Sequence changes in a nanobody directed at a Fretibacterium phage tail assembly protein

The target was a phage tail assembly protein from Fretibacterium, or possibly one domain of it. The site was a largely helical surface combining nonpolar side chains with charged ones. All complexes of target and binder were modeled, so structures and binding outcomes alike were predictions rather than measurements.

Target sequence: MQIKLSHPVVSDGTELRVLNLRRPKVRDVLLAAKIGGTDEEKEIRVLANLCEVAPDVVEELDMADYKKLQDGYRSFFEEDGRA

Starting nanobody (VHH) sequence: QVQLQESGGGLVAAGGSLRLSCAASGNTSSIFRTGWYRQAPGKERELVASILIDGTTDYADSVKGRFTISRDNAKNTVYLAMASLKPEDTAVYYCAAALAYDLFSVFSDGGRAGYWGQGTQVTVSS

Residues were numbered sequentially along each chain, without an antibody scheme. In the starting model, binder F32 in CDR1 and L52, I53 and D54 in CDR2 gathered around target L30, while binder D54 and T56 engaged target K34. CDR3 reached target residues from V29 to V46 and from Y73 to F77. Each mutant was compared with the parent sequence, meaning the best design at that point.

1. The CDR3 changes A100Q, Y101F, L103F and S108T were strongly disfavored by the calculation. Binder A100 had made a backbone hydrogen bond to target Y73 and, like Y101, rested on target F77. L103 had contacted target V29, E43, V46 and Y73, whereas S108 only grazed D39. Larger residues at 100 and 103 may have crowded the interface, but the mutant could not be placed reliably.

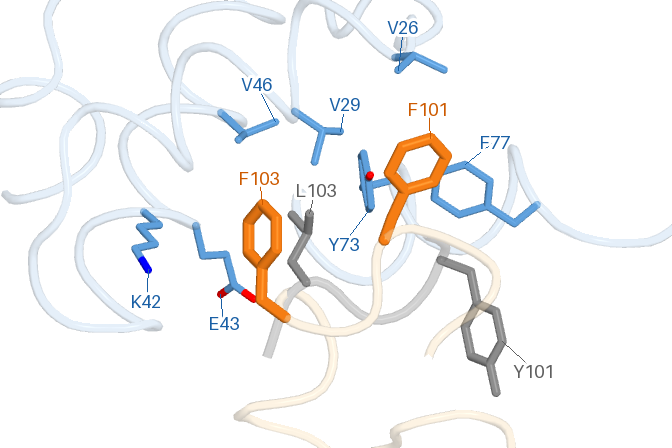
Binder changes L103F and Y101F, with old side chains in gray, new ones in orange and target residues, including V29, V46, Y73 and F77, in blue. Here and below, any dashes link polar atoms that lie close in one sampled model; the discussion ignores those that don't recur across predictions.

2. With L52M in CDR2 and Y101L, F107I and S108A in CDR3, predicted affinity decreased sharply. Binder L52 had lain against target L30, Y101 against F77, and F107 across V29, A32, A33, D39, K42, E43 and V46. No dependable binding geometry emerged. Losing the broad ring at 107 was a plausible cause, though inseparable from the other changes.

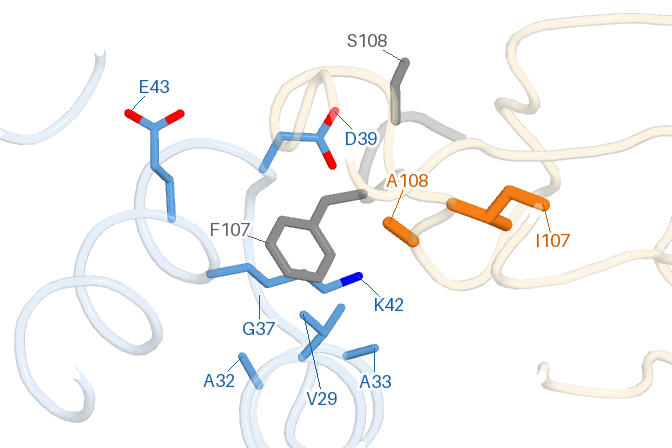
Binder changes F107I and S108A near target V29, A32, A33, D39 and K42.

3. A mutant combining F32W in CDR1, I53V in CDR2, and L103F and F107D in CDR3 came out far behind in the prediction. All the replaced residues had contacted target V29 or L30, and the new complex was uncertain. Aspartate at 107 would have put a negative charge on a partly nonpolar surface near target D39 and E43, probably a poor match.

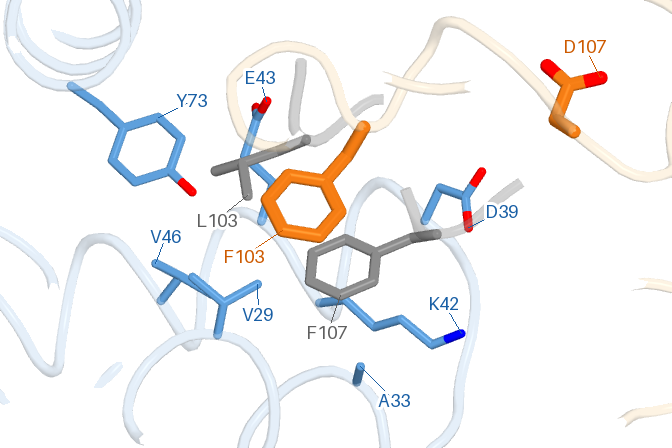
Binder changes L103F and F107D with target V29, D39, E43, V46 and Y73.

4. The mutant carrying S30H in CDR1 and Y101W, F104R and D109S in CDR3 was predicted to bind more tightly and became the parent sequence. Binder W101 kept the contact with target F77 and extended to R74, whose charged group can pair well with an indole ring. S109 formed a backbone hydrogen bond to target D39, which D109 had only brushed and may have repelled. R104, like the phenylalanine before it, scarcely reached target E43, and position 30 still lacked a stable contact. The gain came despite loss of the salt bridge from binder D102 to target R74, and could not be assigned to any single change.

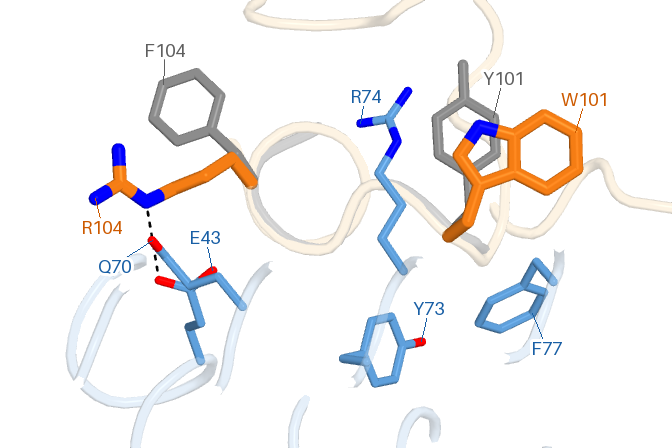
Binder changes Y101W and F104R beside target E43, R74 and F77.

5. Predicted affinity decreased greatly with A100F and L103E in CDR3. Binder A100 had sat close to target Y73 and F77, perhaps leaving little room for a ring. Glutamate at 103 would have brought a negative charge to where leucine met target V29, V46 and the acidic E43. The modeling settled on no reliable arrangement in which to check either idea.

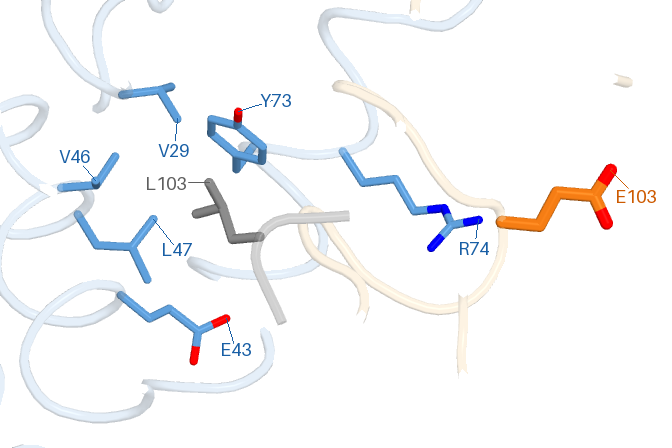
Binder change L103E, laid onto the parent's pose, with target V29, E43, V46 and Y73.

6. T56S in CDR2 together with F107H in CDR3 was heavily disfavored by the calculation. Binder S56 lost threonine's hydrogen bond and packing with target K34. H107 hydrogen-bonded to the target V29 backbone and, through its own backbone, to K42, but no longer packed against V29, D39, E43 or V46. The bond from binder S109 to target D39 also disappeared. New contacts, including binder H30 with target D80 and a salt bridge from binder R104 to target E40, apparently did not compensate.

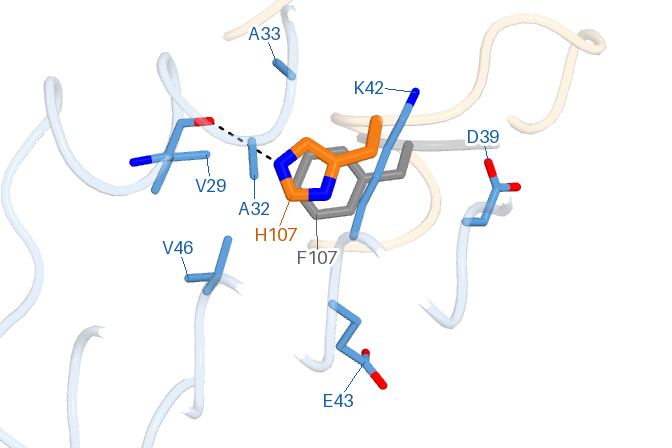
Binder change F107H among target V29, A32, A33, K42 and V46.

7. The mutant with F32I in CDR1 and D54Y in CDR2 was predicted to bind much more weakly. Binder F32 had covered target V29 and L30, and D54 had touched L30 while forming a salt bridge with K34. The mutant's position was unresolved, but isoleucine offered less surface and tyrosine could not preserve the charge pair.

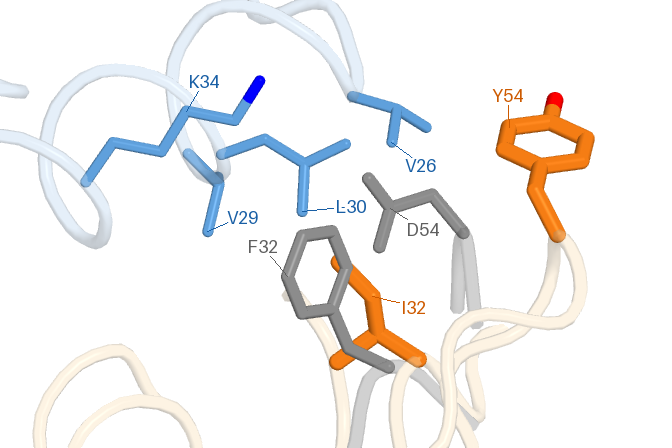
Binder changes F32I and D54Y with target V26, V29, L30 and K34.

8. The adjacent CDR3 changes F107Y and S108D were favored by the calculation, and both were carried forward. Binder Y107 retained most of phenylalanine's packing and added a hydrogen bond to the target V29 backbone, suggesting that its hydroxyl found a partner without displacing the ring. Binder W101 also gained target R82, and L103 exchanged target V29 for L47. D108 placed a like charge near target D39, which serine had only grazed, so its contacts did not explain the improvement.

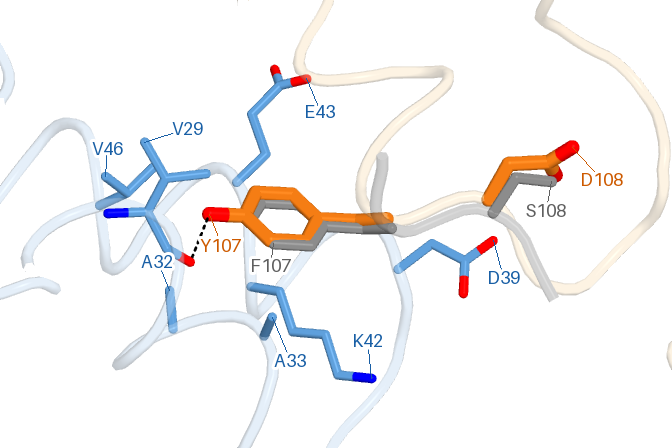
Binder changes F107Y and S108D near target V29, A33, D39 and K42.

9. With H30W in CDR1 and V106I in CDR3, predicted affinity increased, and this mutant became the parent sequence. Binder H30 had made no persistent contact, whereas W30 lay against target F77 and D80. I106 turned valine's marginal approach to target V29 into packing. Binder F32 gained target V26, although Y107 stopped packing against V29. Both larger side chains seemed to reach surface that their predecessors had left uncovered.

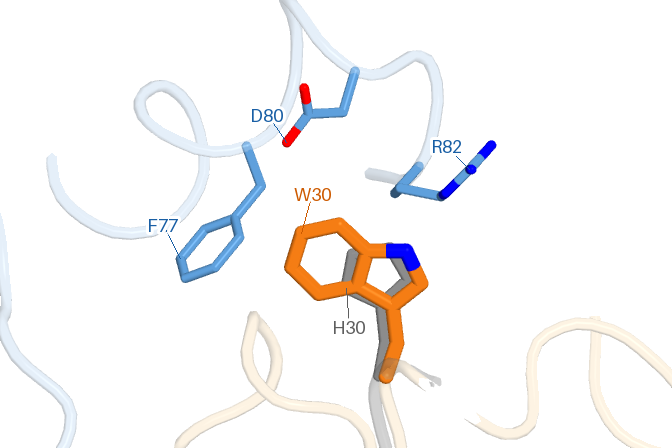
Binder change H30W beside target F77, D80 and R82.

10. L52F in CDR2 and Y107G in CDR3 left the mutant far behind in the prediction. Binder F52 contacted target L30 and K34 as leucine had. Glycine, however, gave up tyrosine's hydrogen bond and its packing against target A32, A33, K42, E43 and V46, making it the likelier cause. Binder F32 and T56 also lost packing.

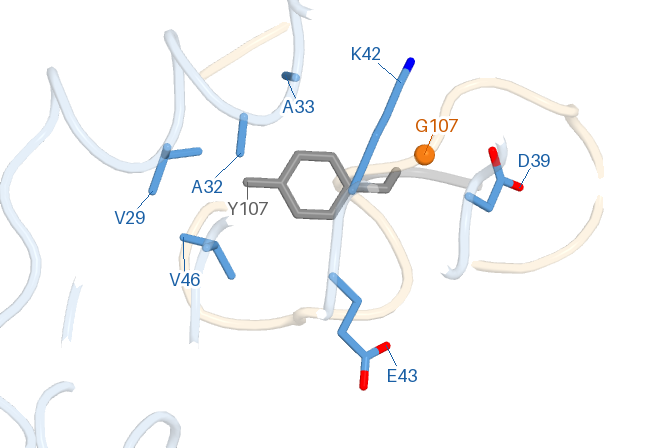
Binder change Y107G with target V29, A32, A33, K42, E43 and V46.

11. The calculation strongly disfavored F32L in CDR1 combined with L103V, R104P and D108E in CDR3. Binder F32 had covered target V26, V29 and L30, and L103 had reached E43, V46, L47 and Y73, while positions 104 and 108 were more peripheral. Smaller side chains may have left gaps, and proline may have distorted the loop, but no trustworthy complex was obtained.

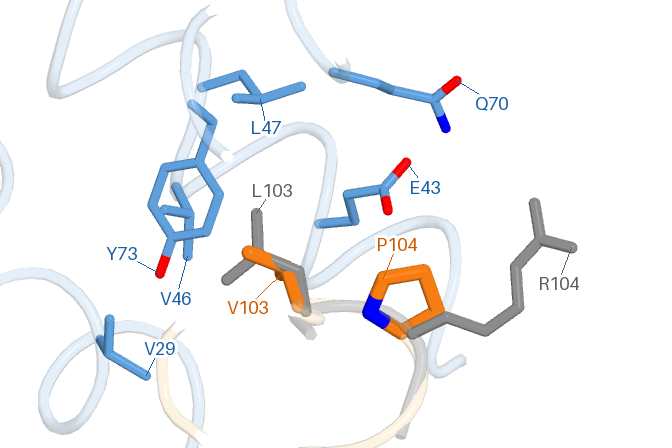
Binder changes L103V and R104P near target E43, V46, L47, Q70 and Y73.

12. A mutant bearing W101M, D102E, Y107G and G110Y, all in CDR3, was predicted to bind far more weakly. Binder M101 kept target F77 but lost R74 and R82, and G107 again surrendered tyrosine's packing and hydrogen bond. Binder F32 and T56 lost contacts as well, and Y110 found no steady partner. A salt bridge from binder E102 to target R74 was evidently too little to offset these losses.

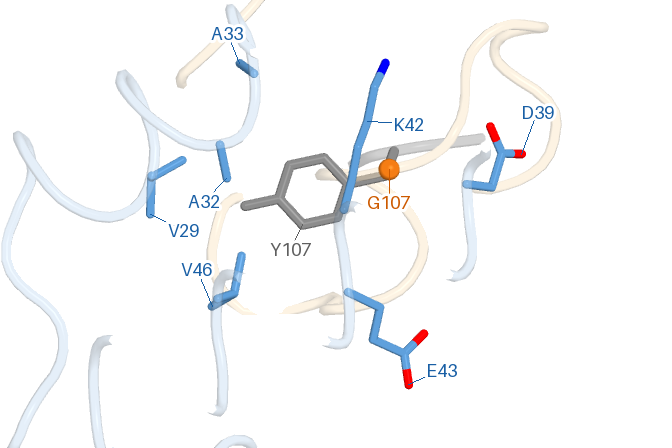
Binder change Y107G among target V29, A32, A33, D39 and K42.

13. Predicted affinity decreased steeply with R104K and I106T in CDR3. Binder K104, like arginine, only skimmed target E43 and Q70. The smaller, more polar T106 drew back from target V29, and binder F32 lost target V26, although Y107 regained V29 packing. Poorer nonpolar coverage may have contributed, but these modest differences did not explain the size of the decrease.

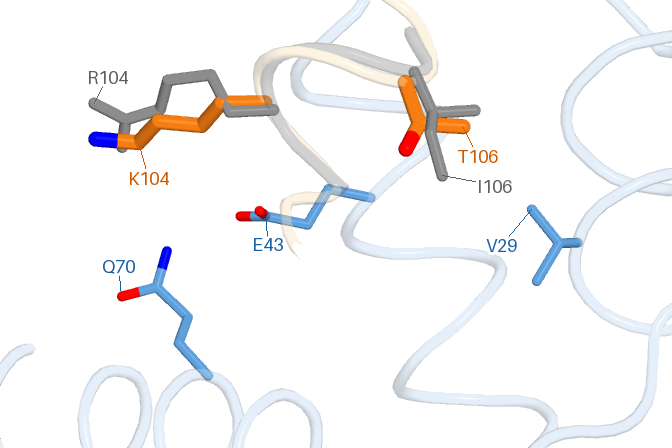
Binder changes R104K and I106T with target V29, E43 and Q70.

14. The CDR3 pair L103K and S109V came out far behind in the prediction. Lysine introduced a charge where binder L103 had met target V46, L47 and Y73, a cost that nearby target E43 may not have repaid. Valine removed the hydroxyl of binder S109, which had hydrogen-bonded to target D39 through both side chain and backbone. The mutant's own contacts could not be established.

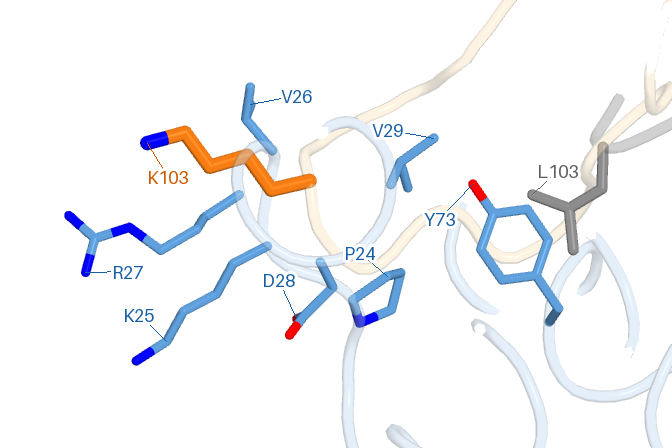
Binder change L103K, laid onto the parent's pose, with target P24 through V29 and Y73.

15. With W30S in CDR1 and W101K in CDR3, the nanobody was predicted to bind more weakly. Binder S30 lost tryptophan's contacts with target F77 and D80. K101 still lay against target F77, but lost the packing with R74 and R82 and brought a positive charge close to R74. The result was consistent with large aromatic residues suiting this end of the site.

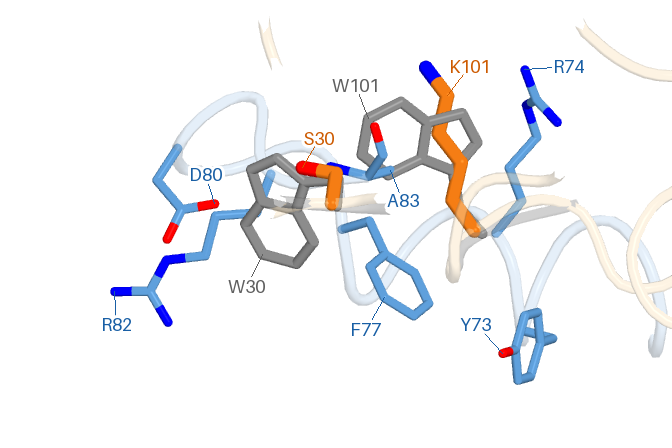
Binder changes W101K and W30S beside target R74, F77, D80 and R82.

16. T56L in CDR2 with L103F in CDR3 was strongly disfavored by the calculation. Leucine could not supply the hydrogen bond from binder T56 to target K34, and phenylalanine may have fitted poorly among target E43, V46, L47 and Y73. As with the earlier mutants containing L103F, the model gave no credible placement.

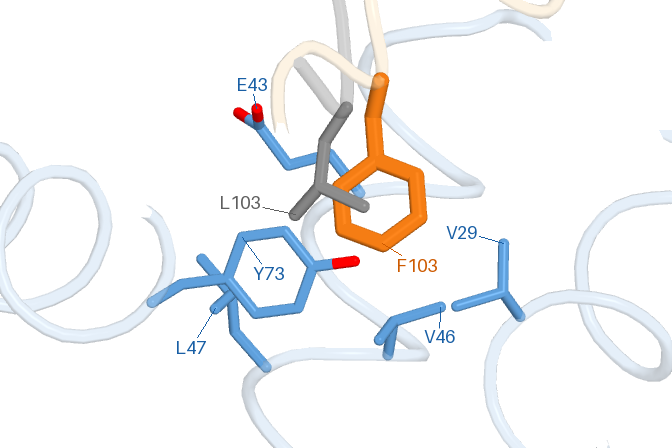
Binder change L103F among target V29, E43, V46, L47 and Y73.

17. D54E in CDR2 and D108H in CDR3 produced a large decrease in predicted affinity. Binder E54 preserved the contact with target L30 and the salt bridge with K34, and H108 replaced a like-charge approach to target D39 with packing. Neither looked harmful locally, but binder T56 lost both its hydrogen bond and its packing with target K34. The longer glutamate may have disturbed the arrangement around that lysine.

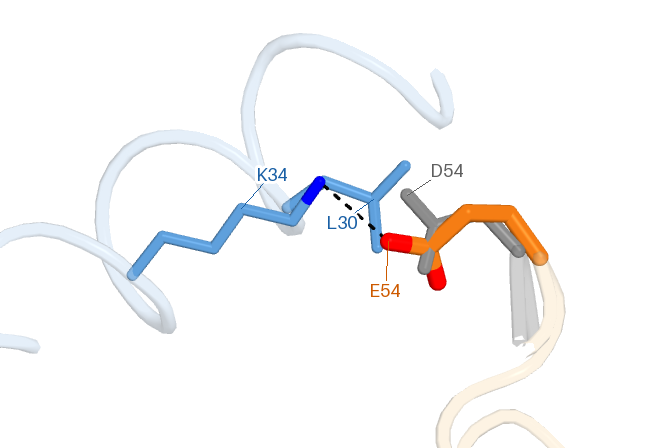
Binder change D54E with target L30 and K34.

18. The mutant with N27S in CDR1 and L103F, R104K and D108L in CDR3 was predicted to bind much more weakly. Binder N27 had lacked a stable contact, R104 had been marginal, and D108 had sat near target D39. Only L103 had been well packed, which made L103F the main suspect, although the complex was too uncertain to confirm this.

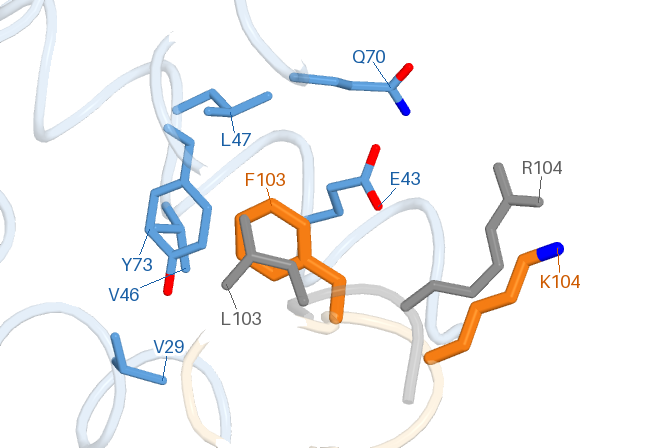
Binder changes L103F and R104K near target E43, V46, L47, Q70 and Y73.

The best design overall was mutant 9, which came out far ahead of the starting nanobody in the prediction and had a confidently modeled interface. It accumulated the changes of mutants 4, 8 and 9, differing from the start by S30W, Y101W, F104R, V106I, F107Y, S108D and D109S.

Final nanobody sequence: QVQLQESGGGLVAAGGSLRLSCAASGNTSWIFRTGWYRQAPGKERELVASILIDGTTDYADSVKGRFTISRDNAKNTVYLAMASLKPEDTAVYYCAAALAWDLRSIYDSGGRAGYWGQGTQVTVSS

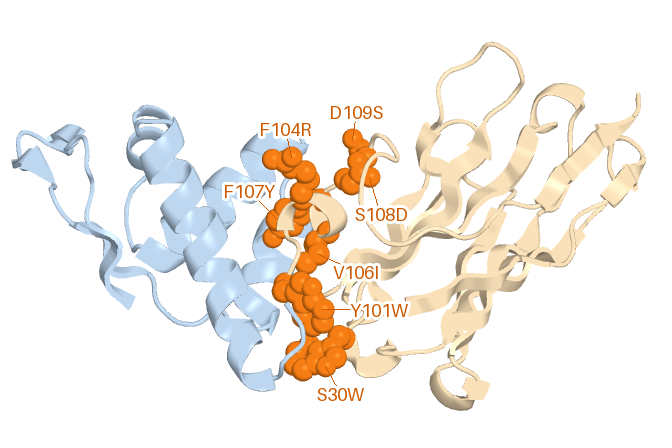
The whole final complex, with the target in pale blue, the binder in pale orange and side chains that differ from the start as orange spheres.

Against this target, the predictions favored a closely fitted, mostly nonpolar CDR3 core: leucine at binder position 103 against target V46, L47 and Y73, isoleucine at 106 against V29, and a six-membered aromatic ring at 107, preferably tyrosine with its hydrogen bond to the V29 backbone. They also favored tryptophans at binder positions 30 and 101 around target F77, and retention of binder F32, L52 and I53 around target L30. The preferred polar residues were short, with binder D54 and T56 holding target K34 and binder S109 bonding to target D39. Binder R104 and D108 accompanied improvements without a clear contact-based explanation.

Because every mutant carried several changes, the preferences at individual positions remained inferences. Within that limit, the predictions argued against altering the size or charge of binder L103, shrinking the aromatic residues at 30, 32, 101 and 107, or disturbing the pair at 54 and 56. They favored keeping broad packing over gaining a salt bridge elsewhere in the interface.